Client: A tryptophan stands out in this site on a homeobox domain-containing protein from Helobdella robusta. What does our minibinder touch there?

The target sequence is: RKKKTRTVFSRNQVFQLESIFDLKRYLSSSERAGLATTLRLTETQVKIWFQNRRNKWKRQIASELENTN

The starting design is: MSEGEEPEDAPDTRANRRRYLRELKEILAAAEDLERLVADPDVRALIRRLIRILRRAIRRLRRAGLTRQVRRLHRKGRKVLNALKLAQEPEDQ

The predicted pose of the binder on its target:
């Protein structure tokens, strides 16, 4: 298990990932590859980050819908 | 008898009921269109839940008028629809 590849994104990496997520929930293959290069991450790290972030977002939407009667 | 202003909670007038009905139908139609555009099955399920809530809001508006519950469902429906619109996927992900 590599610490730098799995457990911690830098503040700058997180900021940029969140900024892109604010604009779109999904990346194309080329967008993912480009973002990975820019952030010095693997494409897999970017893919998993977006998957986890989408799951959080889906839970937020589900919570909004559940608070209705 | 004219009811011109709606600061935060619109009064239950005939004009406001027609406005809310039109808006709920517009949100519903947009949600139905969005369901056809989104591939993620979890998101599609969320859109279907929104559709059910919007249909319930329309029935309640017709049956009981512009209650606080209808106003809440209308506000929530617009908020959730706007959030779900961000889930449209590129062709190759």
């Amino acid at each position: 298990r590599k610490k730098k590849t799995r457990t911690v994104f830098s503040r700058n990496q997180v900021f940029q990932l969140e900024s892109i997520f604010d604009l779109k929930r999904y990346l194309s293959s080329s967008e993912r590859a480009g973002l990975a290069t820019t952030l010095r991450l693997t494409e897999t790290q970017v893919k998993i980050w977006f998957q986890n972030r989408r799951n959080k977002w889906k839970r937020q939407i589900a919570s909004e819908l559940e608070n209705t009667n | 008898m004219s009811e011109g202003e709606e600061p935060e909670d619109a009064p239950d007038t005939r004009a406001n009921r027609r406005r809310y009905l039109r808006e709920l139908k517009e949100i519903l139609a947009a949600a139905e269109d969005l369901e056809r555009l989104v591939a993620d099955p979890d998101v599609r399920a969320l859109i279907r839940r929104l559709i059910r809530i919007l249909r319930r809001a329309i029935r309640r508006l017709r049956r009981a008028g512009l209650t606080r519950q209808v106003r809440r469902l209308h506000r929530k429906g617009r908020k959730v629809l706007n959030a779900l619109k961000l889930a449209q996927e590129p062709e190759d992900q």

Consultant: Binder helices 2 and 3 lie along the target helix bearing that tryptophan, W57, along with K58, I61 and L65. The end of helix 3 reaches the target loop holding R25 and Y26. All structures and outcomes here come from computation, not experiment.

Client: What happens with K76P, L86Y and D92N?

Consultant: Predicted binding is weaker. Binder position 76 loses its salt bridge to target E64, and proline may distort helix 3. Y86 lies against target L23 and R25 but lacks leucine's backbone hydrogen bond to R25. The effects cannot be separated.

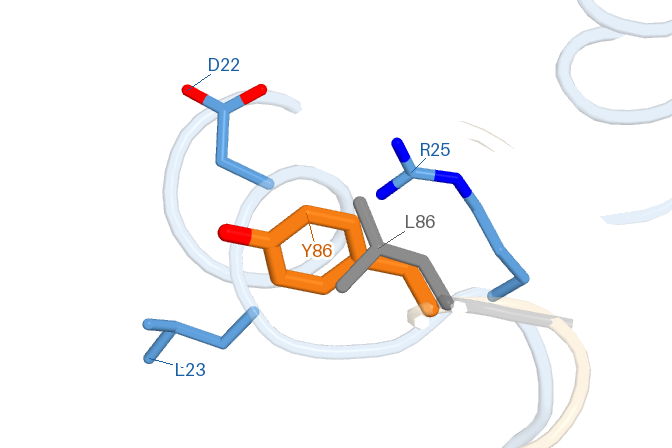
L86Y near target D22, L23 and R25, with the old side chain gray, the new orange and target residues blue. Throughout, dashed lines are the polar contacts of just the one model drawn; the description keeps to bonds found in a majority of the models.

Client: And D40N, L50M and R72Y?

Consultant: This design scores far below the start, with no reliable placement on the target. Binder D40 had bonded to target Y26 and K58, while L50 rested against L65. Losing the charge at 40 may matter, but that is conjecture.

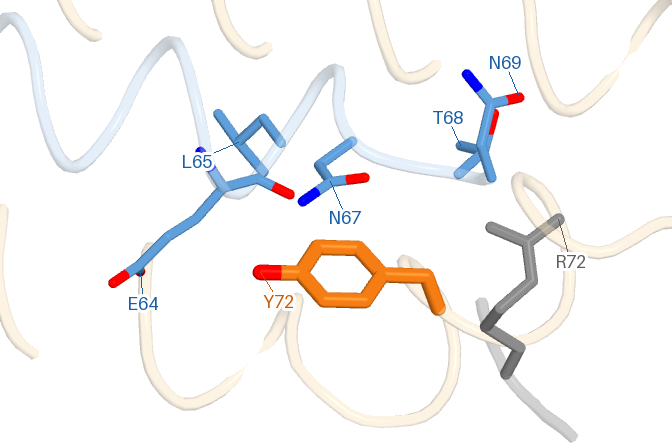
R72Y beside target E64, L65, N67, T68 and N69.

Client: What about A83S?

Consultant: It outperforms the start in silico and becomes the current lead. The helix 3 alanine only grazed target W57 and I61, whereas serine hydrogen-bonds to R25 and W57. Its small hydroxyl probably helps by bridging the target's loop and helix without crowding them.

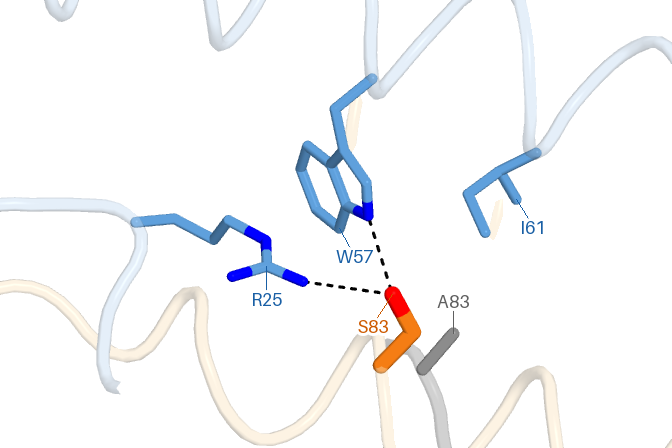
A83S among target R25, W57 and I61.

Client: Adding D42N, R72L and A87I?

Consultant: The design ranks far lower than the current lead. Binder N42 cannot form aspartate's salt bridge with target K58, and L72 gives up a hydrogen bond to N67's backbone. Bulkier I87 touches Y26 instead of R25, while binder V43 leaves W57. Lost charge pairing and crowding could both contribute.

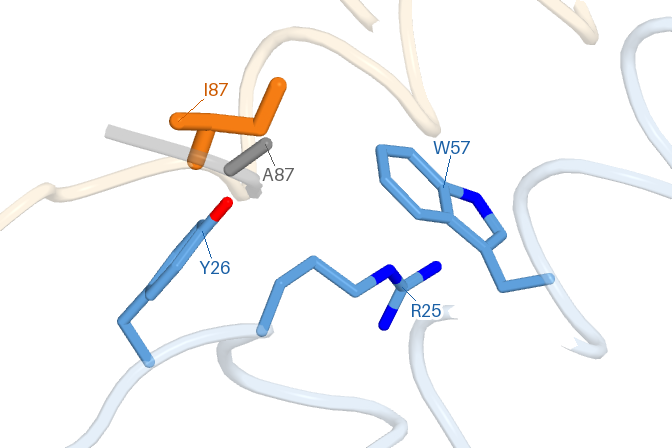
A87I with target R25, Y26 and W57.

Client: How do D9G, R49M and V80A fare?

Consultant: They score about level with the current lead. Binder position 9 makes no lasting contact either way. M49 still covers target L65 without arginine's hydrogen bond to A62's backbone, and A80 largely withdraws from E64 and L65.

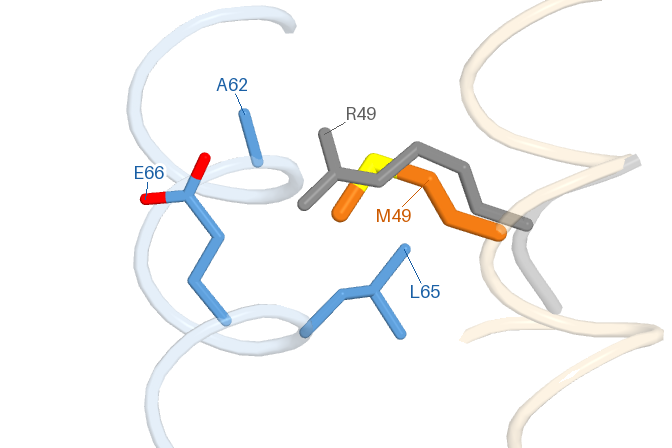
R49M alongside target A62, L65 and E66.

Client: L46A, L73I and S83D?

Consultant: Predicted binding is essentially unchanged. Binder A46 surrenders most of leucine's contact with the target helix, and I73 only brushes T68. D83 keeps the hydrogen bond to W57 and pairs with positively charged R25, possibly offsetting those losses.

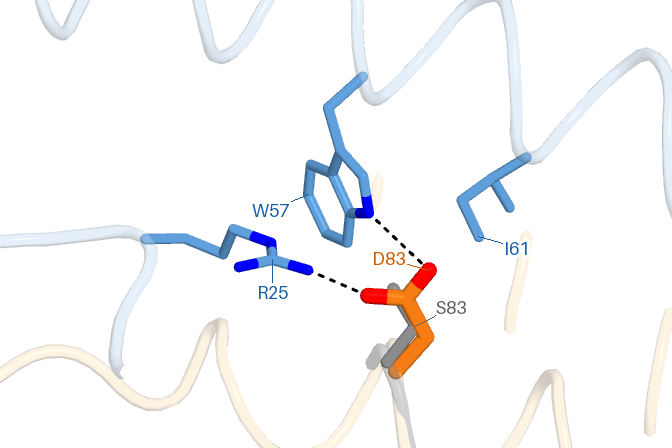
S83D facing target R25, W57 and I61.

Client: What does R56N do?

Consultant: The ranking holds steady. This helix 2 arginine only skimmed target T68, so asparagine probably has little to lose by falling short.

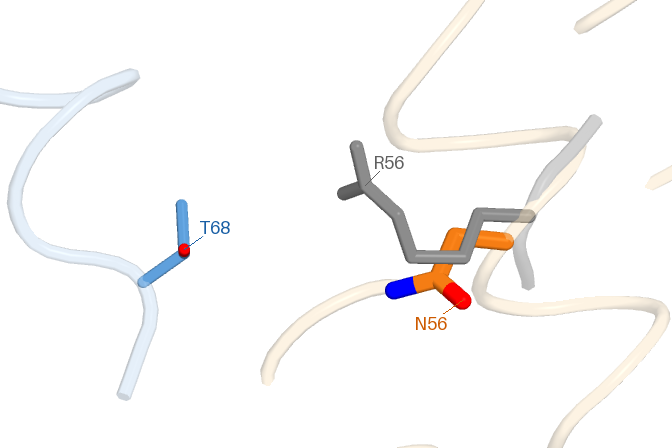
R56N near target T68.

Client: And D42E, R72G and K76Q?

Consultant: The design performs much like the current lead in silico. Binder E42 preserves the salt bridge to target K58. G72 and Q76 give up hydrogen bonds to the backbones of N67 and E64, suggesting those bonds are dispensable.

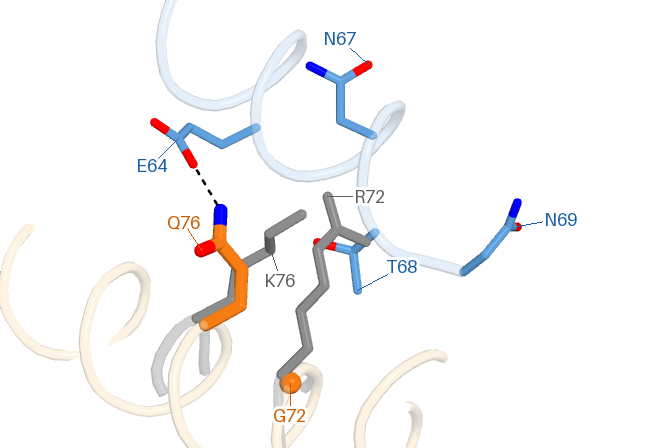
K76Q and R72G opposite target E64, N67, T68 and N69.

Client: What comes of I53V?

Consultant: It scores about the same. The shorter helix 2 side chain lets go of target L65 but still meets T68.

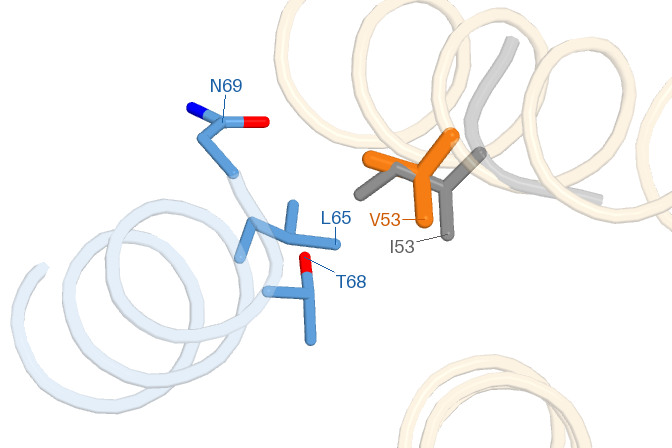
I53V by target L65, T68 and N69.

Client: And L86I?

Consultant: It underperforms the current lead in silico. Binder I86 touches target K24 and R25, but the backbone hydrogen bond to R25 disappears, as it did with tyrosine. Leucine's shape may be what aligns the backbones.

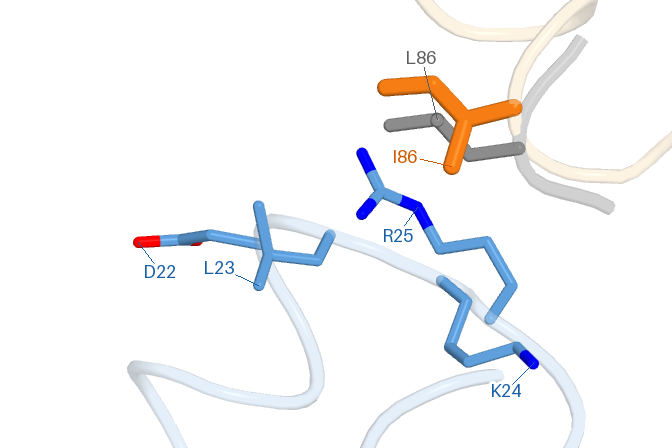
L86I against target D22, L23, K24 and R25.

Client: D42P, L46F and A87E together?

Consultant: Predicted binding is far weaker, and the complex has no trustworthy arrangement. Proline removes the charge that paired with target K58, while larger side chains replace binder L46, near I61, and A87, near W57. Any of these could be responsible.

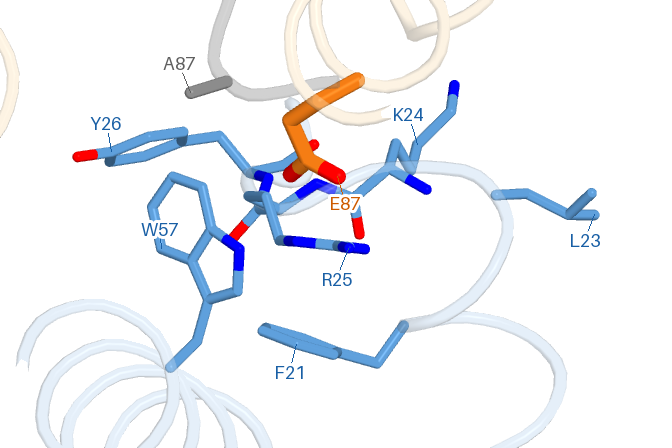
A87E, laid onto the current lead's pose, with target F21, L23, K24, R25, Y26 and W57.

Client: What about R49M alone?

Consultant: It ranks alongside the current lead. Methionine again keeps the contact with target L65 and drops the bond to A62, so a nonpolar chain seems sufficient.

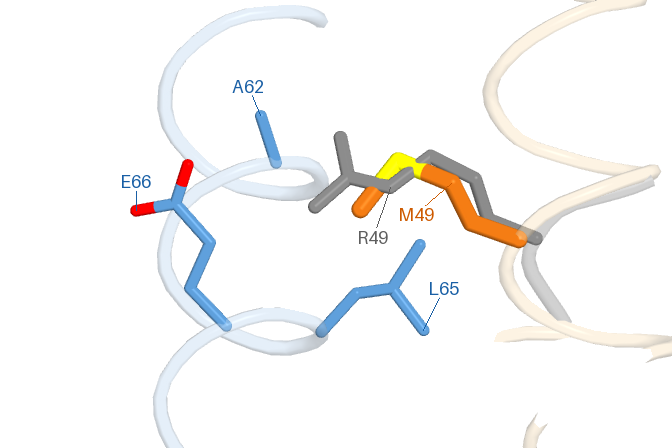
R49M next to target A62, L65 and E66.

Client: How about D42S, K79S and Q88H?

Consultant: They score below the current lead. Binder S42 offers target K58 a hydrogen bond in place of a salt bridge, and A87 slips off R25. Positions 79 and 88 lose only faint contacts with E64 and Y26, making the missing charge the likelier cause.

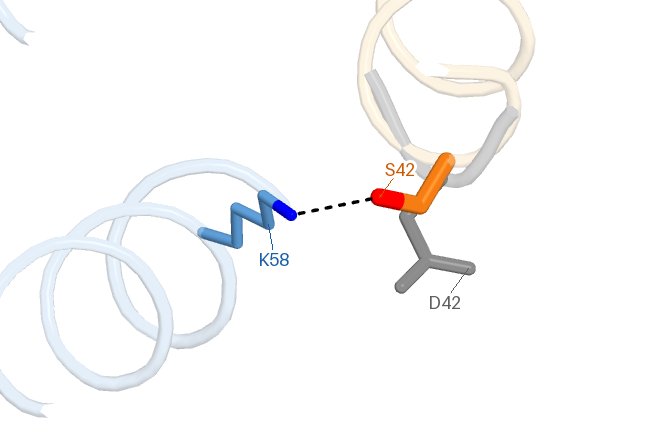
D42S facing target K58.

Client: And L46Y, S83Y and Q93T?

Consultant: The design underperforms by a wide margin in silico. Binder Y46 keeps leucine's partners, but Y83 bonds to target Q60 instead of R25 and W57. Binder L50 and I53 leave L65, and L73 leaves T68, as though the rings wedge the helices away. Position 93 loses only a glancing contact with S29.

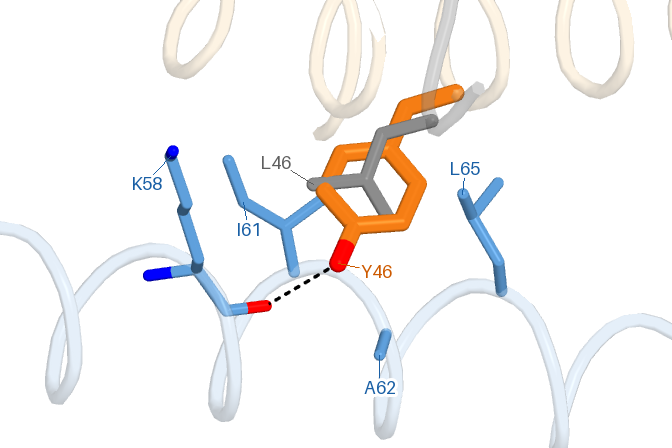
L46Y over target K58, I61, A62 and L65.

Client: What does D42E do by itself?

Consultant: Predicted binding stays about the same. Glutamate retains the salt bridge with target K58, suggesting that charge matters more than length here.

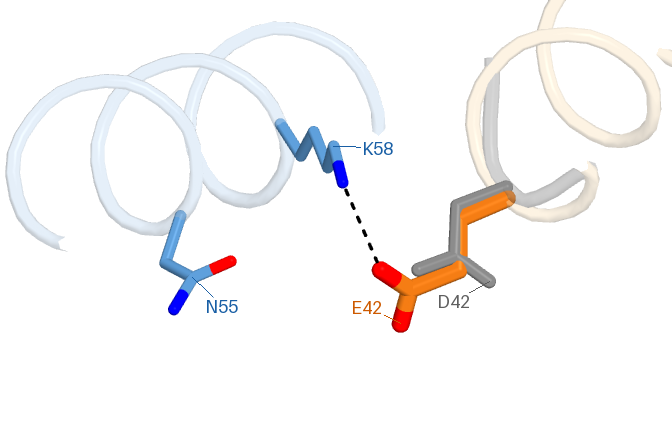
D42E with target N55 and K58.

Client: R49W, V80A and L84M?

Consultant: The design ranks about even with the current lead. Binder W49 spreads across target A62, L65 and E66, and M84 reaches I61 as well as W57. A80 loosens its hold on E64 and L65, so gains and losses may cancel.

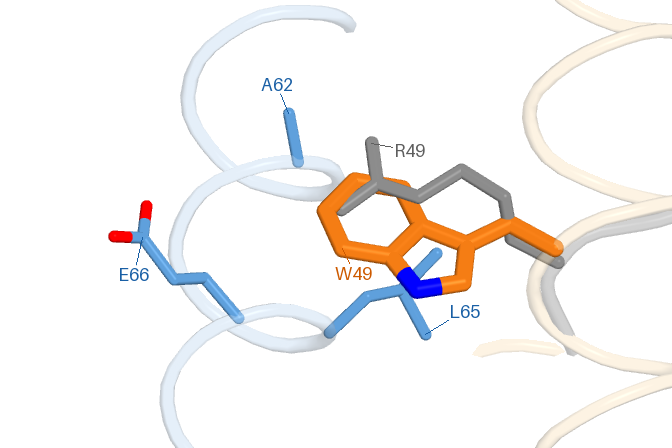
R49W across target A62, L65 and E66.

Client: And I53L?

Consultant: The score hardly moves. Like valine, the binder's leucine keeps target T68 and releases L65, a contact this position apparently can spare.

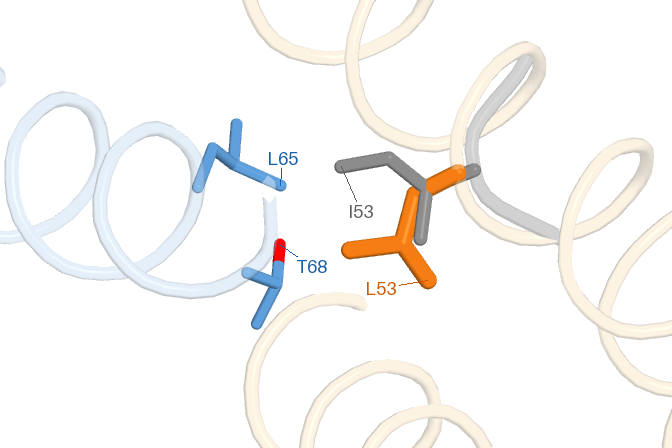
I53L beside target L65 and T68.

Client: What about V38L, I53V and L73A?

Consultant: This design ranks higher and becomes the current lead. Binder loop position 38 makes no stable target contact before or after, V53 keeps only T68, and A73 scarcely reaches it. I53V alone was neutral, and the contacts do not explain the gain.

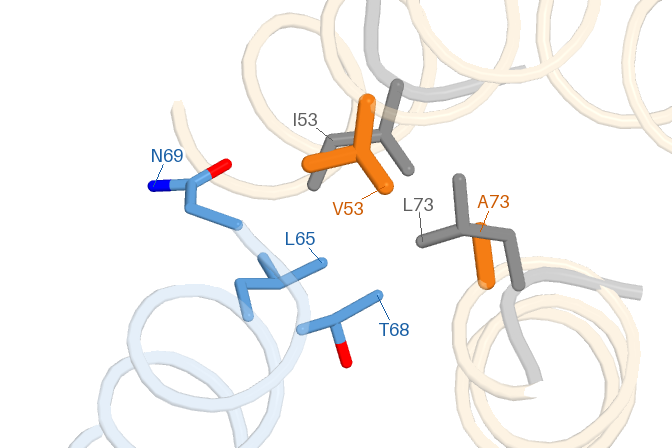
I53V and L73A near target L65, T68 and N69.

Client: Which design is best overall?

Consultant: That one, carrying V38L, I53V, L73A and A83S. It scores far above the start, with a confidently predicted interface.

Its sequence is: MSEGEEPEDAPDTRANRRRYLRELKEILAAAEDLERLLADPDVRALIRRLIRVLRRAIRRLRRAGLTRQVRRAHRKGRKVLNSLKLAQEPEDQ

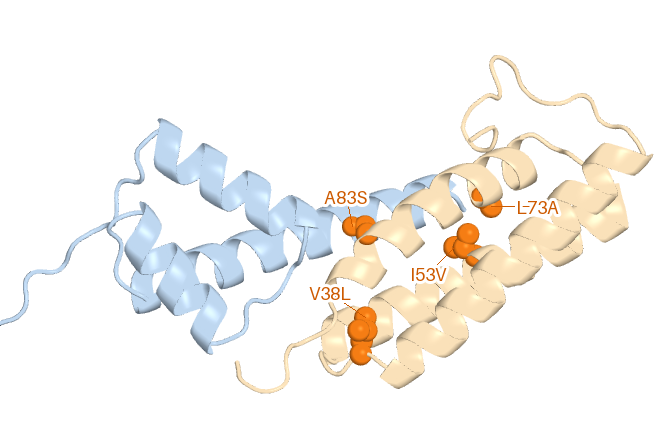
The final complex, with the target pale blue, the binder pale orange and side chains differing from the start as orange spheres.

Client: So what does this target want from a binder?

Consultant: The predictions favor a small hydrogen-bonding residue at binder position 83, between target R25 and W57, with serine the best supported. They favor leucine at 86, whose backbone bonds to R25, and an acidic residue at 42 for K58. The best design also keeps D40 against Y26 and K58, and nonpolar V43, L46, L50, V80, L84 and A87 along the target's W57, I61 and L65 face. Binder positions 49, 53 and 56 appear tolerant.

The predictions argue against isoleucine or tyrosine at 86 and against removing the charge at 40 or 42. Aromatic rings at 46 or 83, larger residues at 87 and proline within the helices also look risky. Apart from L86I, those warnings rest on designs combining several changes, so they are less certain.